Biochemist: The target is a YdhG-like domain-containing protein from Rhodobacterales.

Target sequence: MSENKTQPTDEEVAAFLATVEHPTRRADALSLDTLFREVTGWRPRMWGPSIVGYGSYRYTYDSGRSGEMCATGFSPRKANLSIYIMPGYADFGDILADLGKHRLGKACLYVNKLADIDRAVLKRLIRAGLDDLAARWPVAPS

Starting minibinder: SKKERIAAKLKELREVLAILKEKSDDPELKKTARNKFDDVVAGARQVGMNLAEFIPELIKLDDVDDDEFREKSIGIIERILAAQ

Predicted complex (target, then binder):
Amino acid sequence: MSENKTQPTDEEVAAFLATVEHPTRRADALSLDTLFREVTGWRPRMWGPSIVGYGSYRYTYDSGRSGEMCATGFSPRKANLSIYIMPGYADFGDILADLGKHRLGKACLYVNKLADIDRAVLKRLIRAGLDDLAARWPVAPS
Amino acid sequence: SKKERIAAKLKELREVLAILKEKSDDPELKKTARNKFDDVVAGARQVGMNLAEFIPELIKLDDVDDDEFREKSIGIIERILAAQ
Repeated sequence: MSENKTQPTDEEVAAFLATVEHPTRRADALSLDTLFREVTGWRPRMWGPSIVGYGSYRYTYDSGRSGEMCATGFSPRKANLSIYIMPGYADFGDILADLGKHRLGKACLYVNKLADIDRAVLKRLIRAGLDDLAARWPVAPS
Repeated sequence: SKKERIAAKLKELREVLAILKEKSDDPELKKTARNKFDDVVAGARQVGMNLAEFIPELIKLDDVDDDEFREKSIGIIERILAAQ
């Protein structure tokens, strides 16, 4: 695939977040953007139609599989919030136990609303995930 | 065995996808196929398979339409199994 989402501006992200119709989810999404900027020190960009992503990494596996993805991020969904900790949730059980109400999906963390979780614990999870990812591949700031 | 535990789930997914190839407009079968796919992936994680290299594809697959899902879903699982 040659076309890449390489038009990162936090203005584009702000415009996307303004379109979130549900008032609580819109407020939570804005709070998440602030939280991710604080944890990472990075500026976001859109990764596809709904993913607000921070940083990037290029993966290349022995299988020959390669590509690029955001290093971390979130997506305000119709019914909940998806939070992406790359490359997965290996050995984060102690942090997750303190997080609050959540569900683990096949590739993301689902949270119904930010009021259900501890934001300081979420910051620790994001940092732990970024540290794990950086031990595997170079992570580029955005 | 670990692979035997997800083999039954994978067989169920293949069966639903085969029916969908013939009856592509059934919304309940479309939902069932995605649920069966999620069951396979959850099972793989539960038995300790390493999914890290596939997380980007799994994230992207959630946003594709049902035709593309049907075309790509089994291939992703097969690559996961081959990488173990």

Structural biologist: The structures and binding effects here are predictions, and confirming them would take experiments.

Biochemist: What happens when we change binder leucine 58 to histidine?

Structural biologist: Predicted affinity is much lower. Leu58 only grazes target Lys106 and Ala107, yet the mutant has no reliably modelled binding position. A polar ring may disturb the binder's own packing.

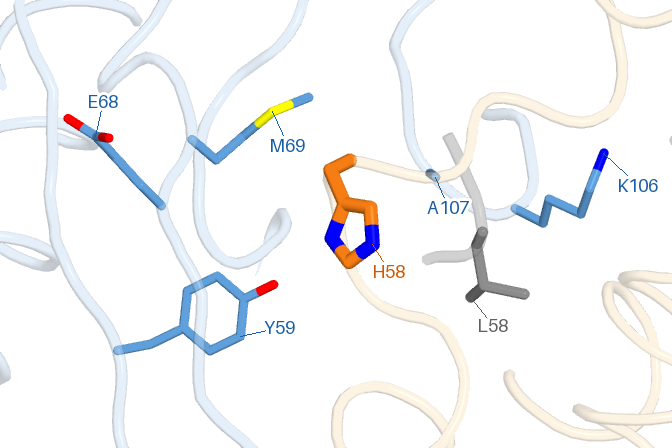
Leucine 58 to histidine, overlaid on the earlier pose near target Lys106 and Ala107, with the old side chain gray, the new orange and target residues blue. Throughout, dashed lines are the polar contacts of just the one model drawn; only those that persist from model to model count as bonds in the text.

Biochemist: And aspartate 63 to tyrosine?

Structural biologist: This mutant is superior by the score and becomes the baseline. Asp63, on the binder's third helix, forms a salt bridge with target Arg77. Tyrosine instead rests against target Pro49, Ile51 and Arg77 and hydrogen-bonds to Ser75, Arg77 and Tyr84. Covering that partly nonpolar patch seems worth more than the charge pair.

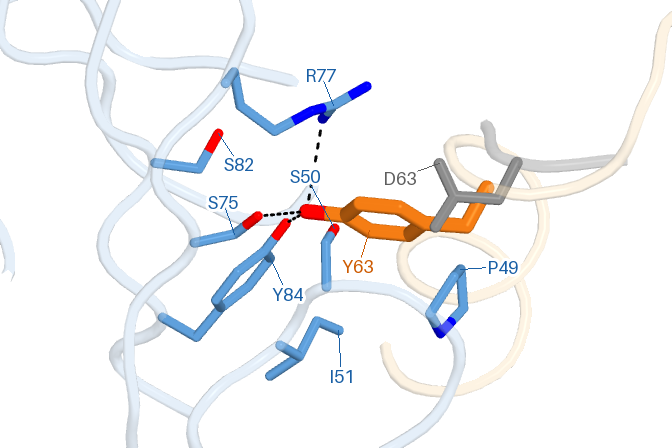
Aspartate 63 to tyrosine, with target Pro49, Ile51, Ser75, Arg77 and Tyr84.

Biochemist: What about taking that tyrosine 63 to alanine?

Structural biologist: Predicted affinity is lower, so tyrosine stays. Alanine touches target Ile51 and its backbone hydrogen-bonds to Ser50, but a methyl group cannot replace the ring's contacts with Pro49 and Arg77.

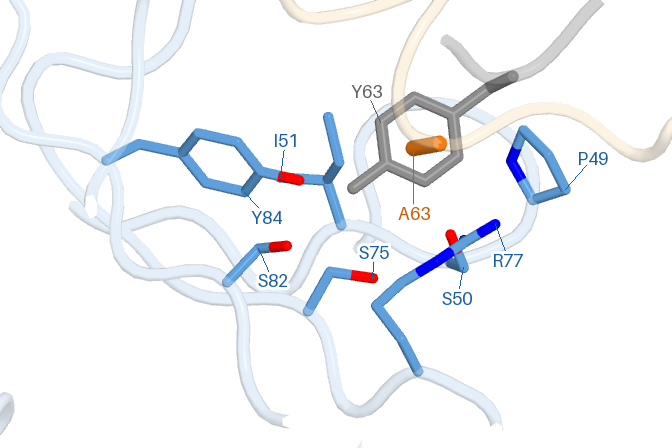
Tyrosine 63 to alanine, with target Pro49, Ser50, Ile51 and Arg77.

Biochemist: How does alanine 52 to leucine fare?

Structural biologist: It gives higher predicted affinity and joins Tyr63 in the baseline. Ala52, also on the third helix, touches target Tyr89 and makes a backbone hydrogen bond to Tyr61. Leucine bonds through its backbone to target Tyr57 instead and nestles among Tyr57, Met86, Leu133 and Trp137, apparently filling a hydrophobic pocket beyond alanine's reach.

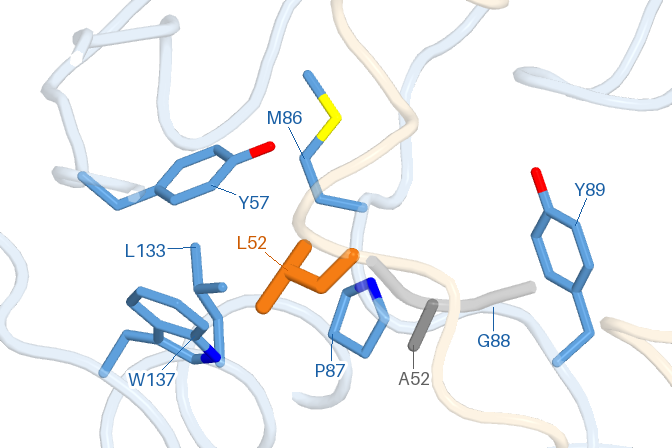
Alanine 52 to leucine, with target Tyr57, Met86, Leu133 and Trp137.

Biochemist: What does leucine 58 to tyrosine do?

Structural biologist: The mutant is far inferior by the score. Tyrosine lies against target Lys106 more fully than leucine does, but binder Asp38 and Leu61 lose their packing with that lysine. The bulky ring may crowd its neighbors.

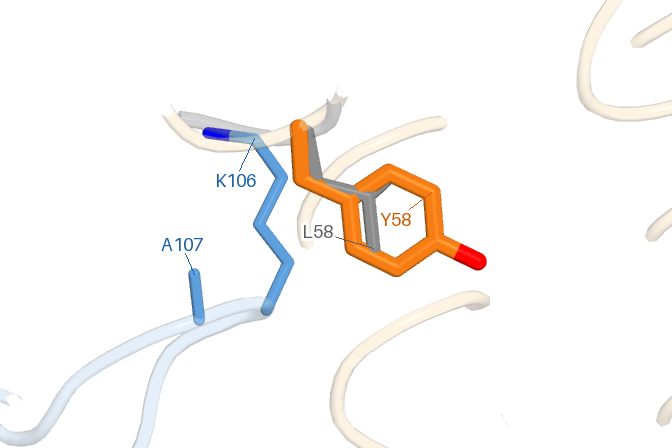
Leucine 58 to tyrosine, beside target Lys106 and Ala107.

Biochemist: And isoleucine 59 to tryptophan?

Structural biologist: Predicted affinity is much lower. Ile59, in the third helix, sits against target Met69 and Tyr84. Tryptophan keeps both and also reaches Pro49 and Ile51, so the contacts alone don't explain the drop. Perhaps its ring is too large to fit without strain.

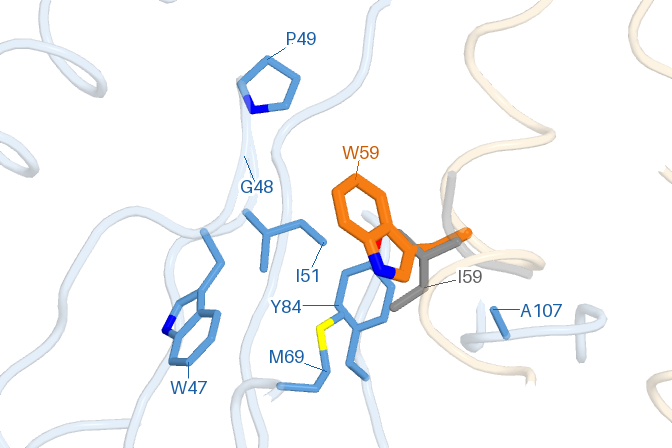
Isoleucine 59 to tryptophan, with target Pro49, Ile51, Met69 and Tyr84.

Biochemist: Suppose we change leucine 52 to histidine.

Structural biologist: By the score, that is far inferior. Histidine gives up leucine's pocket, only brushing target Tyr61, Pro87, Ala90 and Arg136. The binder shifts, and its Arg45 loses hydrogen bonds to the backbone of target Ile85 and Met86. A polar ring probably suits this greasy site poorly.

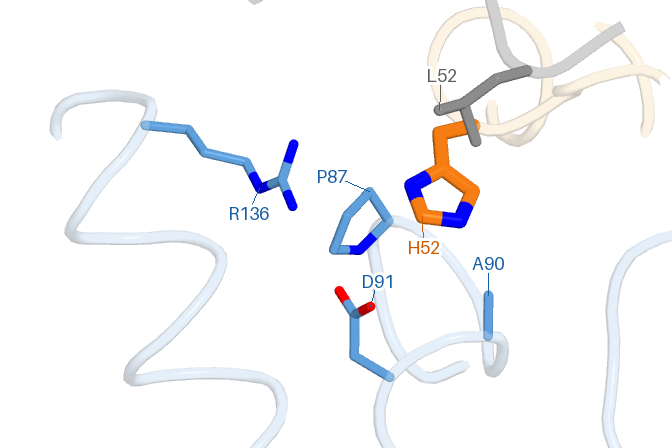
Leucine 52 to histidine, with the old binder overlaid on the new pose near target Pro87, Ala90 and Arg136.

Biochemist: What about aspartate 38 to glycine?

Structural biologist: Predicted affinity is essentially unchanged, and the baseline keeps aspartate. On the second helix, Asp38 leans on target Lys106 and forms a salt bridge with it, whereas glycine hardly reaches it. That bridge looks dispensable here, though a new hydrogen bond from binder Glu57 to target Tyr61 may compensate.

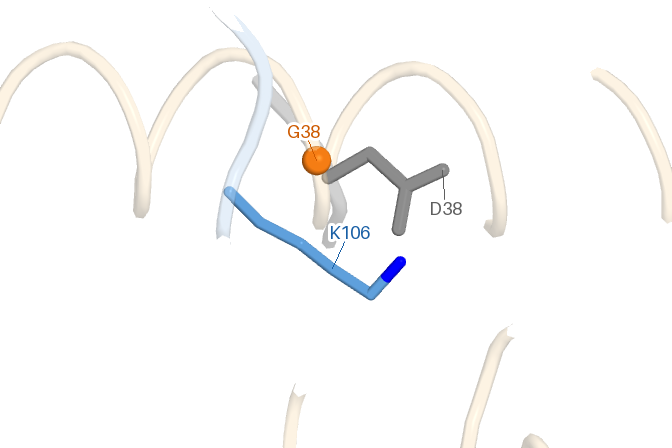
Aspartate 38 to glycine, beside target Lys106.

Biochemist: And tyrosine 63 to glycine?

Structural biologist: That mutant is far inferior by the score. In the current baseline, Tyr63 covers target Pro49 and hydrogen-bonds to Ser50. Glycine makes no lasting contact with the target, and its flexibility may also loosen the helix.

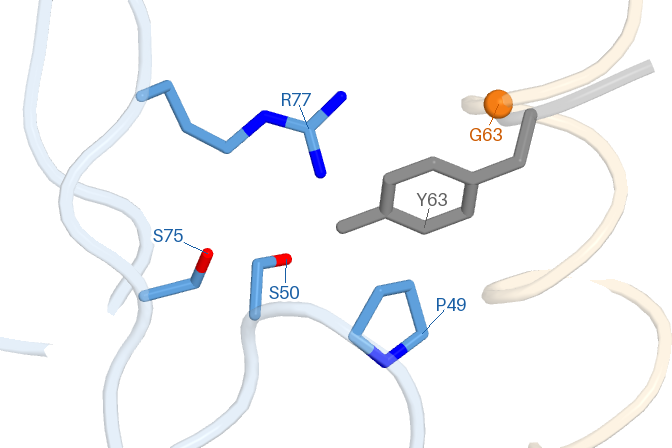
Tyrosine 63 to glycine, with target Pro49, Ser50, Ser75 and Arg77.

Biochemist: How does phenylalanine 37 to glutamate turn out?

Structural biologist: Predicted affinity is far lower. Phe37, on the second helix, lies along target Lys106. Glutamate makes a salt bridge with that lysine, but the binder moves and its Asp38, Ala42 and Arg45 lose contacts. Pairing with the charge seems a poor substitute for nonpolar packing against the lysine.

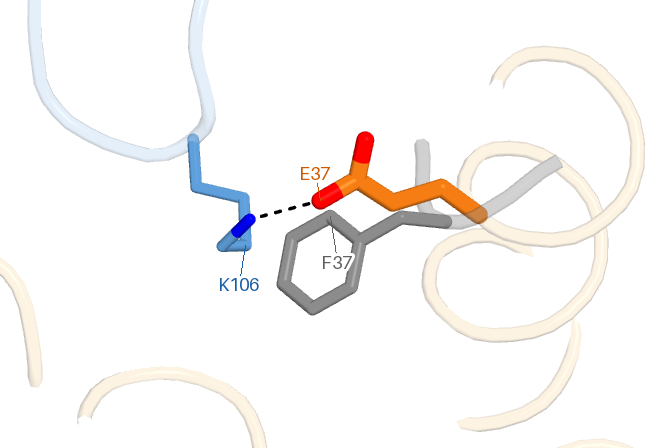
Phenylalanine 37 to glutamate, with the old binder overlaid on the new pose beside target Lys106.

Biochemist: What happens with leucine 52 to tyrosine?

Structural biologist: It is far inferior by the score. Tyrosine meets target Pro87 and Arg136 instead of the pocket around Leu133 and Trp137, and binder Arg45 again loses bonds to the target backbone. Together with histidine, this suggests the pocket prefers an aliphatic side chain to a polar ring.

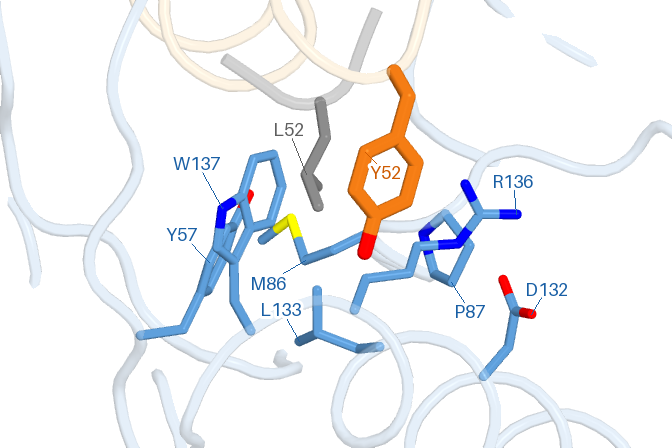
Leucine 52 to tyrosine, with target Pro87, Leu133, Arg136 and Trp137.

Biochemist: And arginine 79 to valine?

Structural biologist: The mutation leaves predicted affinity much lower. Arg79, on the fourth helix, only skims target Tyr61. Valine contacts target Arg65, while the binder repositions and loses contacts made by its Ala42 and Arg45. The local contacts don't explain so large an effect.

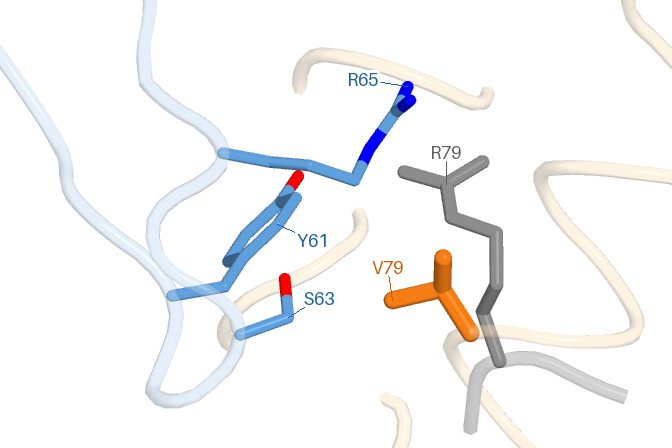
Arginine 79 to valine, with target Tyr61, Ser63 and Arg65.

Biochemist: What about leucine 58 to methionine?

Structural biologist: This one is superior by the score and enters the baseline. Methionine settles against target Lys106, which leucine only grazes. Binder Asp38 also gains a salt bridge with target Arg103, contact with Gly105 and a hydrogen bond to the Lys106 backbone. A flexible nonpolar chain plausibly fits where the histidine and tyrosine rings do not.

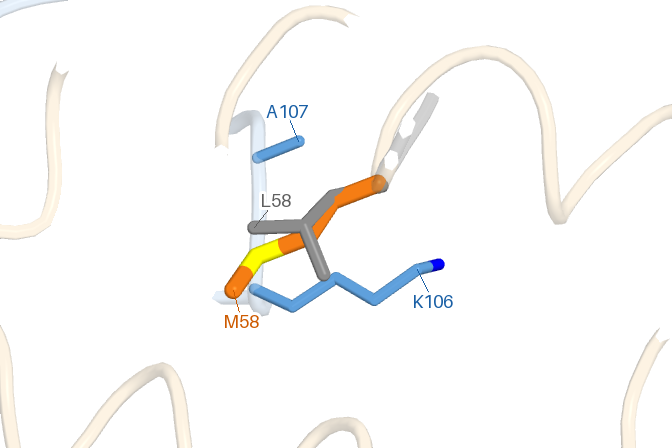
Leucine 58 to methionine, beside target Lys106 and Ala107.

Biochemist: How about isoleucine 59 to leucine?

Structural biologist: Predicted affinity is lower. Leucine retains target Met69 and Tyr84 but exchanges Met86 for Ala107, and binder Arg45 loses contact with target Tyr89. Since these side chains are the same size, shape seems to matter here.

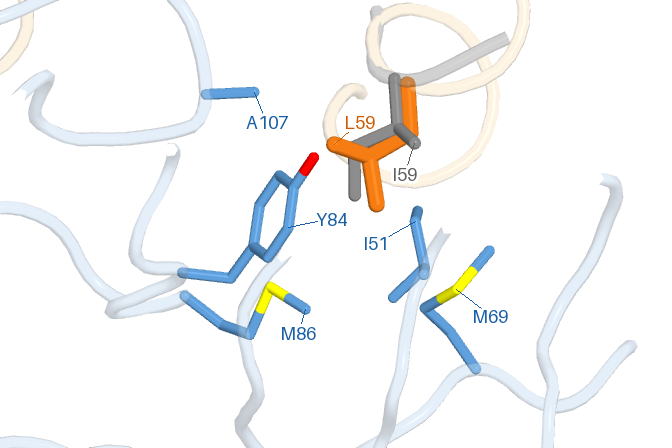
Isoleucine 59 to leucine, with target Met69, Tyr84, Met86 and Ala107.

Biochemist: What does arginine 45 to methionine do?

Structural biologist: By the score, the mutant is far inferior. From the second helix, Arg45 hydrogen-bonds to the backbone of target Met86 and Lys106 and rests on Tyr89. Methionine touches Tyr89 and Lys106, but its side chain cannot donate those bonds, which likely accounts for the loss.

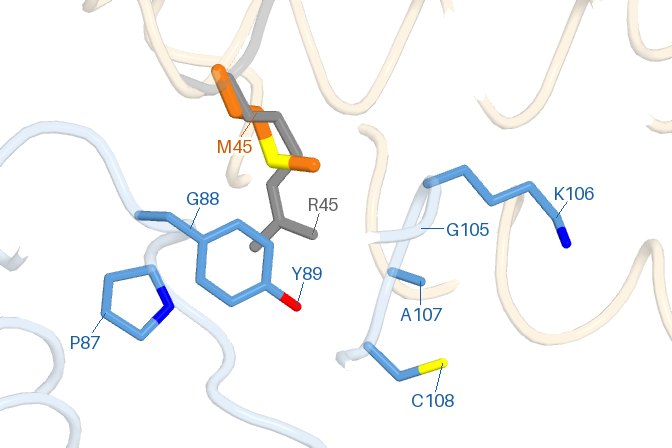
Arginine 45 to methionine, with target Tyr89 and Lys106.

Biochemist: And arginine 45 to glutamate?

Structural biologist: Predicted affinity is much lower, and the binder cannot be placed with confidence. I infer that backbone carbonyls which accept arginine's hydrogen bonds would repel a carboxylate.

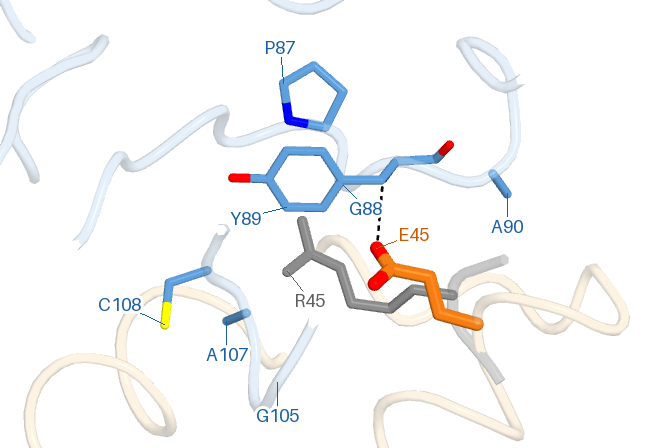
Arginine 45 to glutamate, with target Pro87, Tyr89, Gly105 and Ala107.

Biochemist: What about tyrosine 63 to leucine?

Structural biologist: It is inferior by the score. Tyr63 now lies against target Pro49 and Arg77 and hydrogen-bonds to Ser50 and Arg77. Leucine keeps only Pro49, and binder Asp38 loses its recently gained contacts. Hydrophobicity alone appears insufficient.

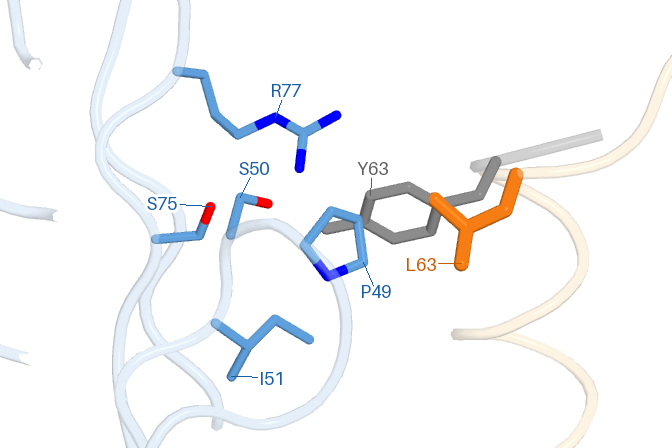
Tyrosine 63 to leucine, with target Pro49, Ser50 and Arg77.

Biochemist: And tyrosine 63 to glutamate?

Structural biologist: That gives far lower predicted affinity. Glutamate scarcely reaches target Pro49 and Ser50 and makes no salt bridge with Arg77, so the ring's packing goes unreplaced.

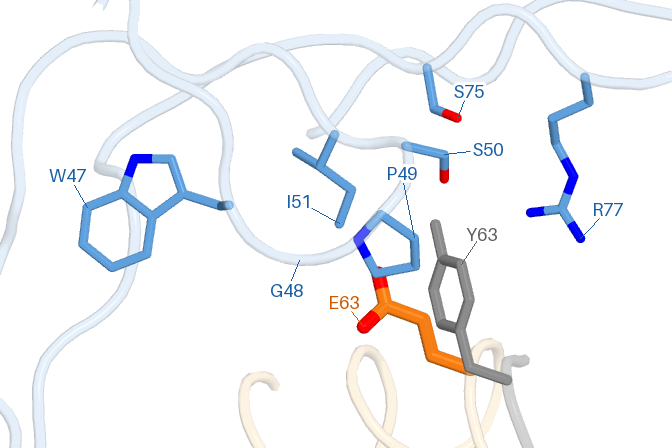
Tyrosine 63 to glutamate, with target Pro49, Ser50, Ile51 and Arg77.

Biochemist: How does tyrosine 63 to phenylalanine compare?

Structural biologist: The two are about level by the score, so tyrosine stays. Phenylalanine lacks the hydrogen bonds but covers target Pro49, Ile51 and Arg77. This suggests that the aromatic ring matters more than the hydroxyl.

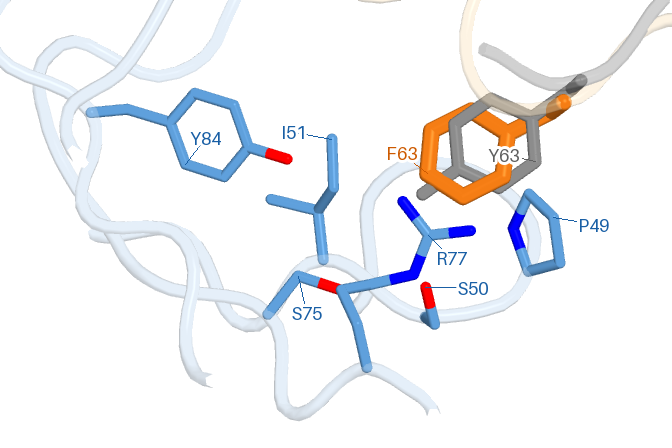
Tyrosine 63 to phenylalanine, with target Pro49, Ile51 and Arg77.

Biochemist: Which design comes out best overall?

Structural biologist: The one combining aspartate 63 to tyrosine, alanine 52 to leucine and leucine 58 to methionine. Its predicted affinity is far higher than the starting design's, and its interface is confidently modelled.

Final sequence: SKKERIAAKLKELREVLAILKEKSDDPELKKTARNKFDDVVAGARQVGMNLLEFIPEMIKLDYVDDDEFREKSIGIIERILAAQ

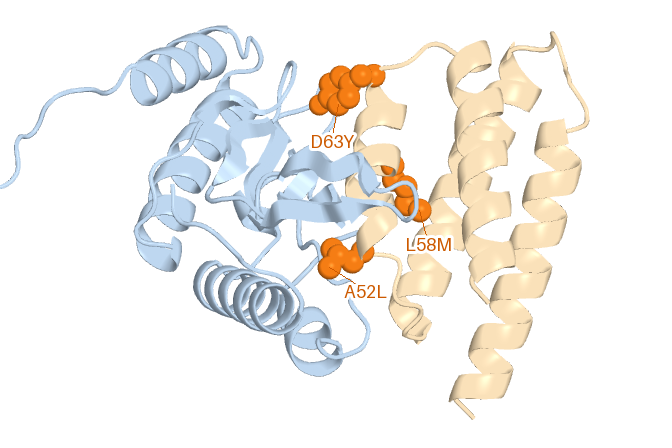
The final complex, with the target pale blue, the binder pale orange and the changed side chains Leu52, Met58 and Tyr63 as orange spheres.

Biochemist: So what does this target want from a binder?

Structural biologist: Along the binder's third helix, the predictions favor nonpolar side chains of particular shapes. They prefer leucine at 52 for the pocket of target Met86, Leu133 and Trp137, methionine at 58 beside target Lys106, and isoleucine at 59 against target Met69, Tyr84 and Met86. At 63, they favor tyrosine or phenylalanine over target Pro49 and Arg77. On the second helix, they favor Phe37 against target Lys106, and Arg45 donating hydrogen bonds to the target backbone.

They disfavor histidine or tyrosine at binder positions 52 and 58, tryptophan or even leucine at 59, and small, aliphatic or acidic residues at 63. Glutamate at 37, methionine or glutamate at 45, and valine at 79 all carry large predicted costs. An added contact or salt bridge is no guarantee of higher predicted affinity, especially when contacts elsewhere are lost with it.